The patch this nanobody covers, on a methyltransferase from Nitratidesulfovibrio sp. HK-II, runs across several beta strands and onto neighboring loops and helices. It mixes oily side chains with charged ones.

The target sequence: MGEDDDRFISIGDLCVRMLREAMPVSALGMVLDIGCGYGRLAHALLRDKGFTGRYYGLDILPQQIAWCQEHLGQDGRAHFRHLDLHNARYNPAGKYTVKDLDFSAMPRMDAVTFYSVFTHMYEADIRAYLQLAAPLLRPGGSLLCTAFLLNESSDEGERTGTTRYPMPHRLNAHARYFNAEDPLHAIGYAESAFLGLIGECGLRVDKVVPGSWCGRPVDGPFDPYQDMIIARRKD

The starting nanobody: DVQLVESGGGLVQPGGSLRLSCAASESSISDEDMAWYRQGPGEQRELVAVIFTDGDIDYADSVKGRFTISRDNAKNMVYLLMSNLRPEDTAVYYCNRFLFRPWGQGTQVTVSS

A model of the two together, with the target as the first chain:
Amino acid sequence: MGEDDDRFISIGDLCVRMLREAMPVSALGMVLDIGCGYGRLAHALLRDKGFTGRYYGLDILPQQIAWCQEHLGQDGRAHFRHLDLHNARYNPAGKYTVKDLDFSAMPRMDAVTFYSVFTHMYEADIRAYLQLAAPLLRPGGSLLCTAFLLNESSDEGERTGTTRYPMPHRLNAHARYFNAEDPLHAIGYAESAFLGLIGECGLRVDKVVPGSWCGRPVDGPFDPYQDMIIARRKD
Amino acid sequence: DVQLVESGGGLVQPGGSLRLSCAASESSISDEDMAWYRQGPGEQRELVAVIFTDGDIDYADSVKGRFTISRDNAKNMVYLLMSNLRPEDTAVYYCNRFLFRPWGQGTQVTVSS
């Protein structure tokens, strides 16, 4: 109960803190949380007195969704869905791909979130998710994602041995990864290439907050751990 | 692959009721989250109601309290009971697995005096 529950709660609070960089909680009328896991964002939002909106959590792991439905699904504001999507690391027997999805009829979203999702994906799947999510945003809505952005700071952390995820293995000109036997364990993308990818998908990057994952000093009152990116729909 | 056929639409007066049916074939829907959507004249298709495999249900604000989604897994059917219909409910109504393509033909509901 104690330490694991405390970490779950603190990670959920961090997720809400990240969302507050985009908008106040009272403005979150419709939230889509892709890769919701055990529902740490949902749990934090449902306890926040300012949250009166509606939440959808999607995940490819059926056990995590079952837990969310049992423990968080009693609140009529939150809904959880298992998507049987293929992922070589997490769901290798998955029947569908992201290309089989159609979000076009969903309500427009104030926020679409990808907490620790793109760090486990190849570029083609990241692009597909961004292409699904961008038109779903309401005017003034935000996409929030986290990533391992490769830049001078991450290179310094590798040289000094202070990074938690060294990425010596090259996938291509823009991507490197941590685990030789399992690239989807942790993938990093060159910062300019990743931000460019977001731009190609109809979004404008509004904010990037570097995290401490690569050993960089924390400069502000806020450490997202992974690098946080907030993007908005292009006009 | 599952095939879905919508039926039960028609012309109805304001304040009236209709029951839409969605017959699934080729595969069971018992393990699928199922939804009703609609597309009004000149509008984008929008979510109306969803019923999840665990029995959880969500409605669009515009229909809450007037529409009821239900399912009968033994008959491989999904239903939408529409009450207190308004002219704004006029649309083609579609049944589908929640968040997946492709789309069927739908069934027309017209609410007119």

Numbering runs sequentially along each chain rather than following an antibody scheme. All structures and binding effects here are computed, and none has been tested at the bench.

At the outset, the binder's CDR1 meets target R81, CDR2 reaches target R54, Q69 and H79, and CDR3 lies along the target's Y96 to M106 stretch. Each variant makes one swap in the running best, initially this design.

Problem: Does L99->K in the binder's CDR3 enhance binding?

Solution: No, predicted binding falls sharply. The leucine rests against target L58, F103 and M106, with a hydrogen bond between its backbone and that of target D102. The lysine variant cannot be placed reliably, so its contacts are unknown, but burying a charge in this oily pocket is probably costly.

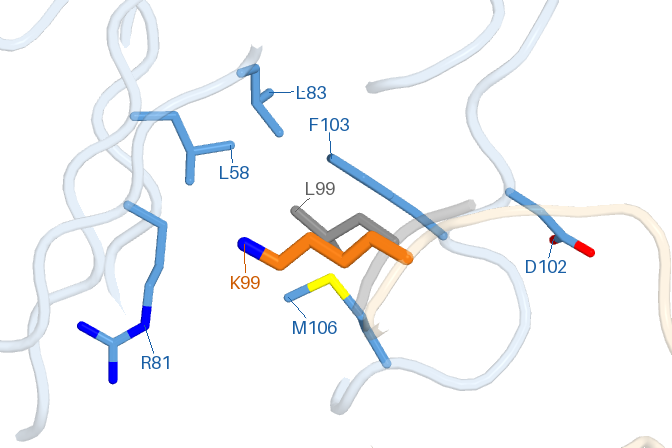
L99->K near target L58, F103 and M106, with the old side chain gray, the new one orange and target residues blue. Only one of the repeated predictions is pictured each time, with dashes for its possible hydrogen bonds; the text follows the consensus of the predictions, so the two can differ.

Problem: How does Y59->F in CDR2 look for binding?

Solution: Unremarkable, with modeled binding about level, so the tyrosine stays. Its backbone hydrogen-bonds to target R54, which the phenylalanine only grazes. Neither that bond nor the tyrosine's hydroxyl seems to matter much.

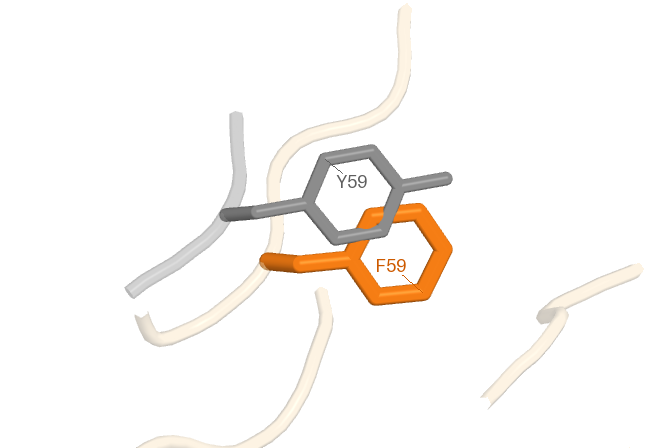
Y59->F, with no target residue near enough to draw.

Problem: Could L99->M in CDR3 boost affinity?

Solution: Yes, predicted affinity rises, making this the running best. Methionine keeps the contacts with target L58, F103 and M106 and the backbone bond to target D102. Still nonpolar but more flexible, it may fit the pocket better. Elsewhere, binder E32 gains a salt bridge to target K95 and a hydrogen bond to target Y96, and binder F52 reaches target F80.

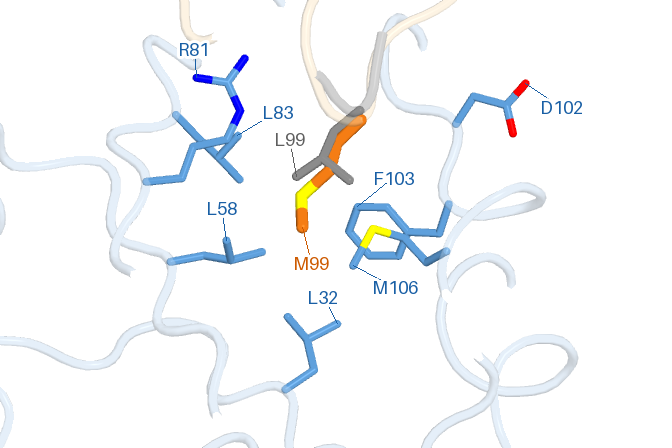
L99->M among target L32, L58, F103 and M106.

Problem: Is the D54->V variant, in CDR2, predicted to bind more strongly?

Solution: Yes, it appears stronger in the model and is carried forward. Both side chains lean on target Q69, so the benefit may come from shedding a charge with no salt-bridge partner. Binder E32 also picks up a salt bridge to target R81, and binder W103 settles against target D102, though binder R101 loses a hydrogen bond to the backbone of target K99.

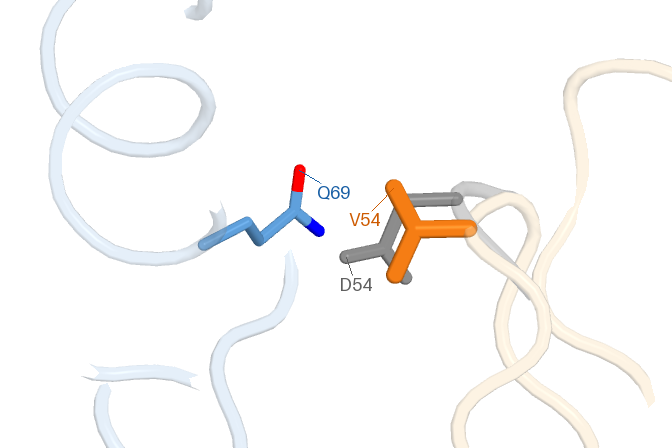
D54->V beside target Q69.

Problem: Is the F100->W variant, in CDR3, worse at binding than the running best?

Solution: Yes, it is predicted to be far worse. The phenylalanine touches target R81, L83, Y96, D100 and L101, and tryptophan trades target R81 for L85. That small shift hardly explains the drop, but the larger ring may crowd the site.

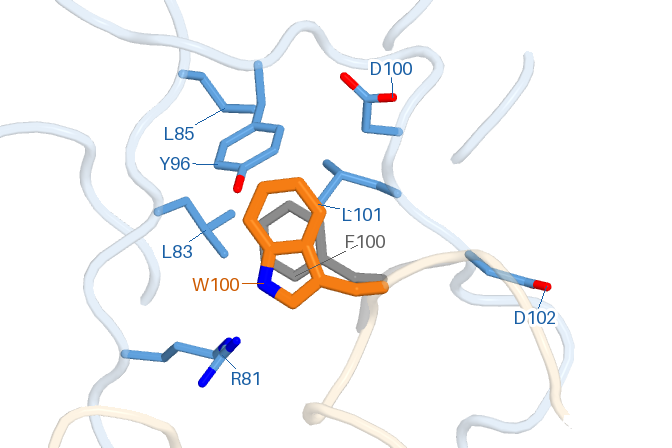
F100->W with target R81, L83, L85 and Y96.

Problem: With F100->L instead, would the binder hold on more firmly?

Solution: Yes, the computed hold is firmer, and this becomes the running best. Leucine stays against target Y96, D100 and L101 while letting go of R81 and L83, and binder E32 now nestles against target Y96. A compact nonpolar side chain may leave its neighbors more room to settle.

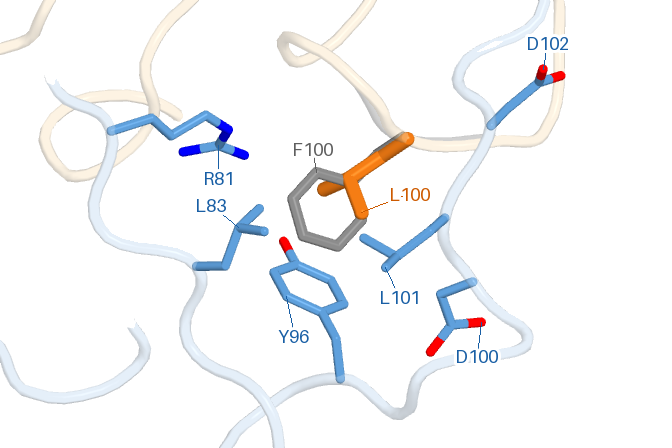
F100->L with target R81, L83, Y96, D100 and L101.

Problem: Does F98->W in CDR3 enhance binding?

Solution: No, it greatly reduces predicted binding. Either ring lies against target Y56, R81 and M106, and the backbone bond to target R81 survives. The extra bulk may disturb the wider fit: binder E32 no longer presses on target Y96, nor binder F52 on target F80.

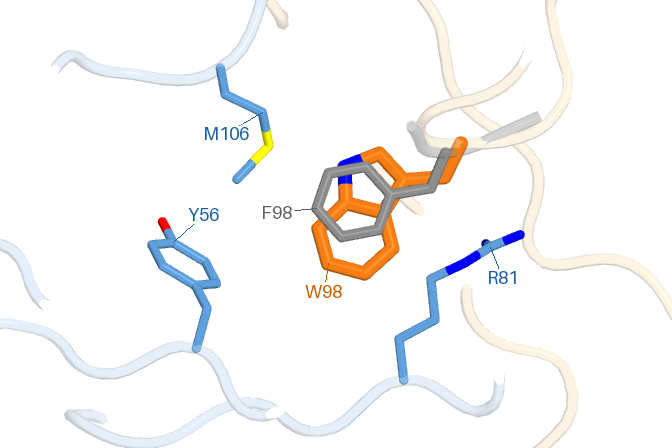
F98->W against target Y56, R81 and M106.

Problem: How does D58->I in CDR2 look for binding?

Solution: Poor; modeled binding deteriorates badly. The aspartate sits against target R54 and H79, forms a salt bridge with that arginine and hydrogen-bonds to target Y56. Isoleucine merely brushes target R54, and losing those polar links is the likely cost.

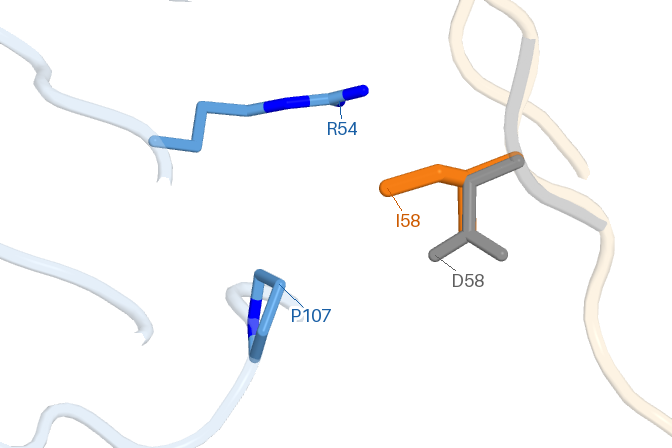
D58->I near target R54 and P107, with the old binder overlaid on the new pose.

Problem: Could D58->G boost affinity?

Solution: No, expected affinity drops steeply. Glycine replaces the aspartate's links to target R54, Y56 and H79 with no lasting contact, and binder framework residues R45 and L47 lose their hold on target A105. Since glycine adds no bulk, the missing carboxylate looks like the shared problem.

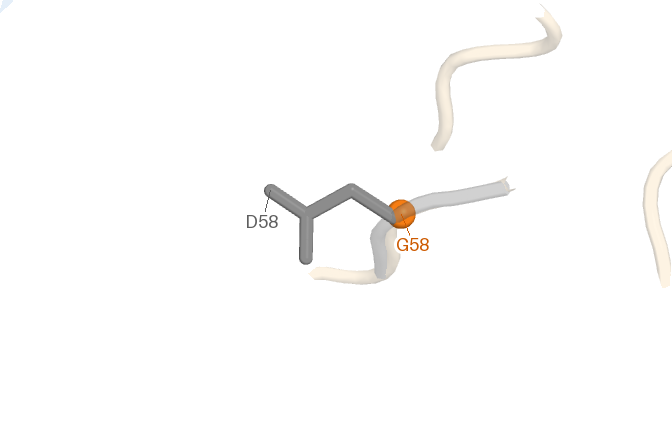
D58->G, with the old binder overlaid on the new pose and no target residue near enough to draw.

Problem: Is the E32->Y variant, in CDR1, predicted to bind more strongly?

Solution: No, it is predicted to bind much more weakly. Like the glutamate, tyrosine touches and hydrogen-bonds to target Y96. But the salt bridges to target R81 and K95 give way to a hydrogen bond with that lysine, suggesting that the negative charge is what counts.

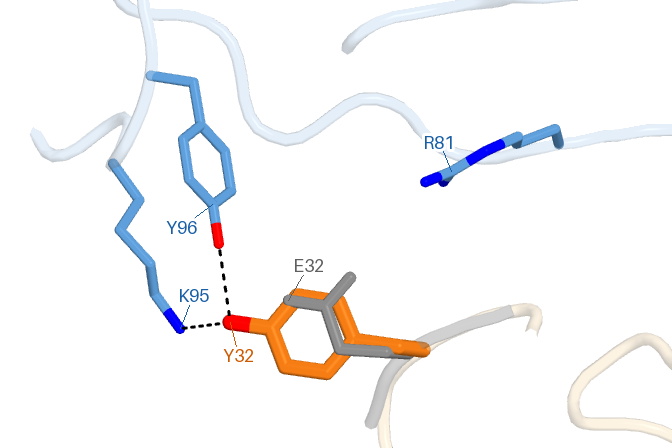
E32->Y facing target R81, K95 and Y96.

Problem: Is M99->L, which restores the original CDR3 residue, worse at binding than the running best?

Solution: Yes, computed binding is worse. Leucine meets the same target residues, L58, F103 and M106, and keeps the backbone bond to target D102, so local contacts don't explain it. Farther off, binder E32 eases away from target Y96 and binder D58 from target R54, hinting that methionine seats the whole binder better.

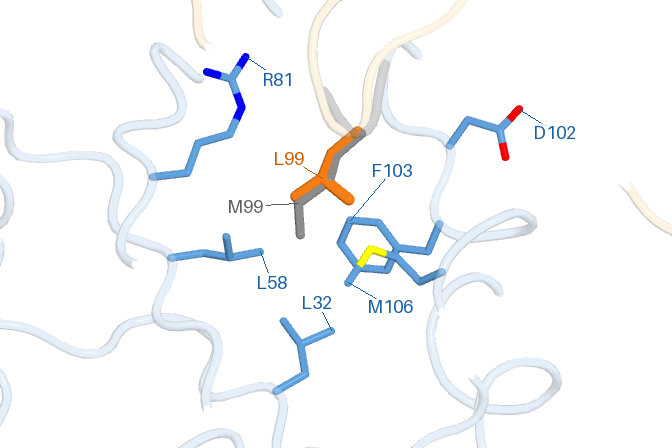
M99->L among target L32, L58, F103 and M106.

Problem: If CDR3 carried L100->R, would the binder grip more firmly?

Solution: No, far less firmly, according to the model. Arginine keeps the leucine's contact with target Y96 but loses target D100 and L101, and it brings a positive charge close to target R81. Repulsion probably hurts, and binder E32 also loses its salt bridge to that target arginine.

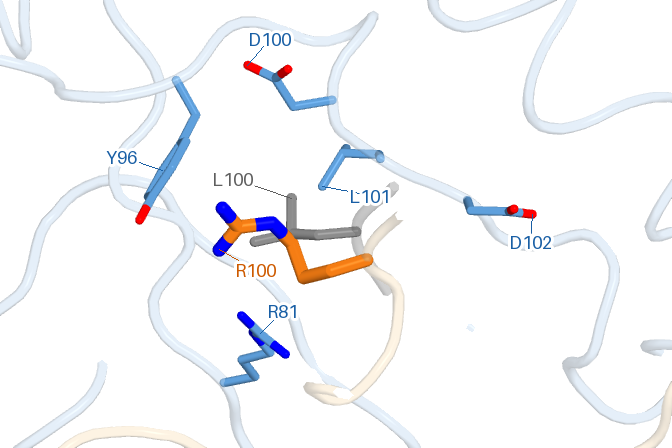
L100->R with target R81, Y96, D100 and L101.

Problem: Does E32->R in CDR1 enhance binding?

Solution: No, predicted binding is much weaker. A hydrogen bond to target Y96 remains, but the salt bridges to target R81 and K95 vanish, and the new positive charge sits beside that lysine. As with tyrosine, the result points to a need for an acid here.

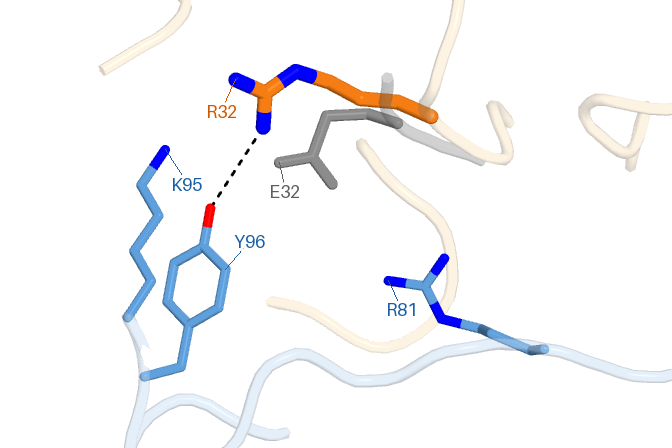
E32->R facing target R81, K95 and Y96.

Problem: How does R101->K in CDR3 look for binding?

Solution: Modeled binding is essentially unchanged, so the arginine stays. Both residues rest on target D100 and D102 and bond backbone to backbone with the former. A hydrogen bond moves from the backbone of target L101 to that of target K99. Either long, positive side chain seems to suit this acidic spot.

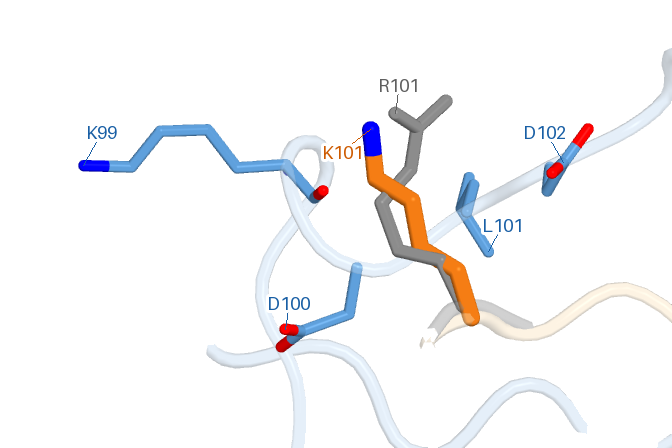
R101->K along target K99, D100, L101 and D102.

Problem: Could F52->Q in CDR2 boost affinity?

Solution: No, it is expected to cut affinity heavily. The ring spreads over target H79, F80 and R81. Glutamine keeps only the last of these and adds a hydrogen bond to target Q69, while binder V54 loses touch with that residue and binder D56 loses its bond to target H79. The new bond apparently cannot replace a broad aromatic face.

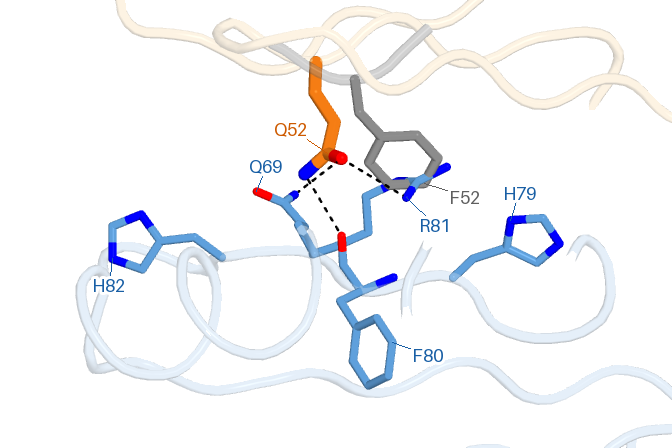
F52->Q near target Q69, H79, F80 and R81.

Problem: Is the D58->L variant, in CDR2, predicted to bind more strongly?

Solution: No, it appears far weaker in the model. Leucine touches target Y56 but can neither hydrogen-bond to it nor pair with target R54 as the aspartate does. Binder F52 also slips off target H79 and F80. Nonpolar contact seems a poor substitute for the carboxylate.

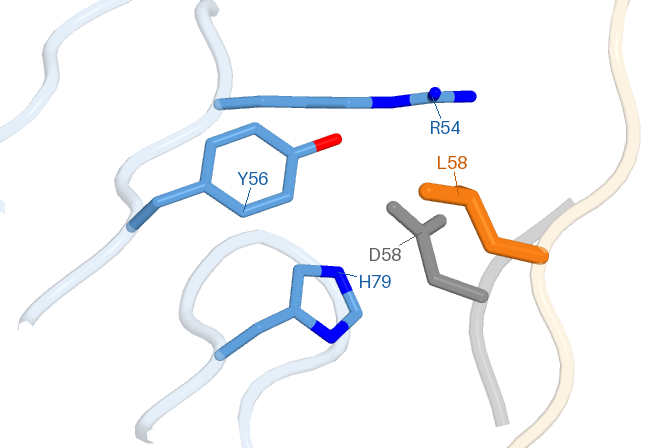
D58->L beside target R54, Y56 and H79.

The overall best design carries D54->V, L99->M and F100->L, and is predicted to bind far better than the start, with a confidently modeled interface.

Its sequence: DVQLVESGGGLVQPGGSLRLSCAASESSISDEDMAWYRQGPGEQRELVAVIFTVGDIDYADSVKGRFTISRDNAKNMVYLLMSNLRPEDTAVYYCNRFMLRPWGQGTQVTVSS

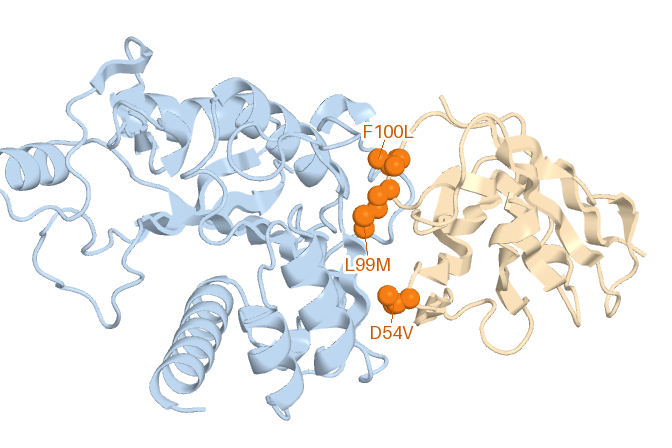
The final complex, with the target pale blue, the binder pale orange and the side chains that differ from the start as orange spheres.

So what does this target want? The predictions favor acids facing its basic residues: binder E32 for target R81 and K95, and binder D58 for target R54, with a hydrogen bond to target Y56. In the binder's CDR3 they favor nonpolar side chains of fitting size: phenylalanine at 98, methionine at 99 for the target's L58, F103 and M106 pocket, and leucine at 100. In CDR2 they favor phenylalanine at 52 and valine over aspartate at 54, while binder positions 59 and 101 tolerate conservative swaps.

The binder changes they warn against are tryptophan at 98 or 100, positive charge at 32, 99 or 100, and giving up the ring at 52 or the acid at 32 or 58.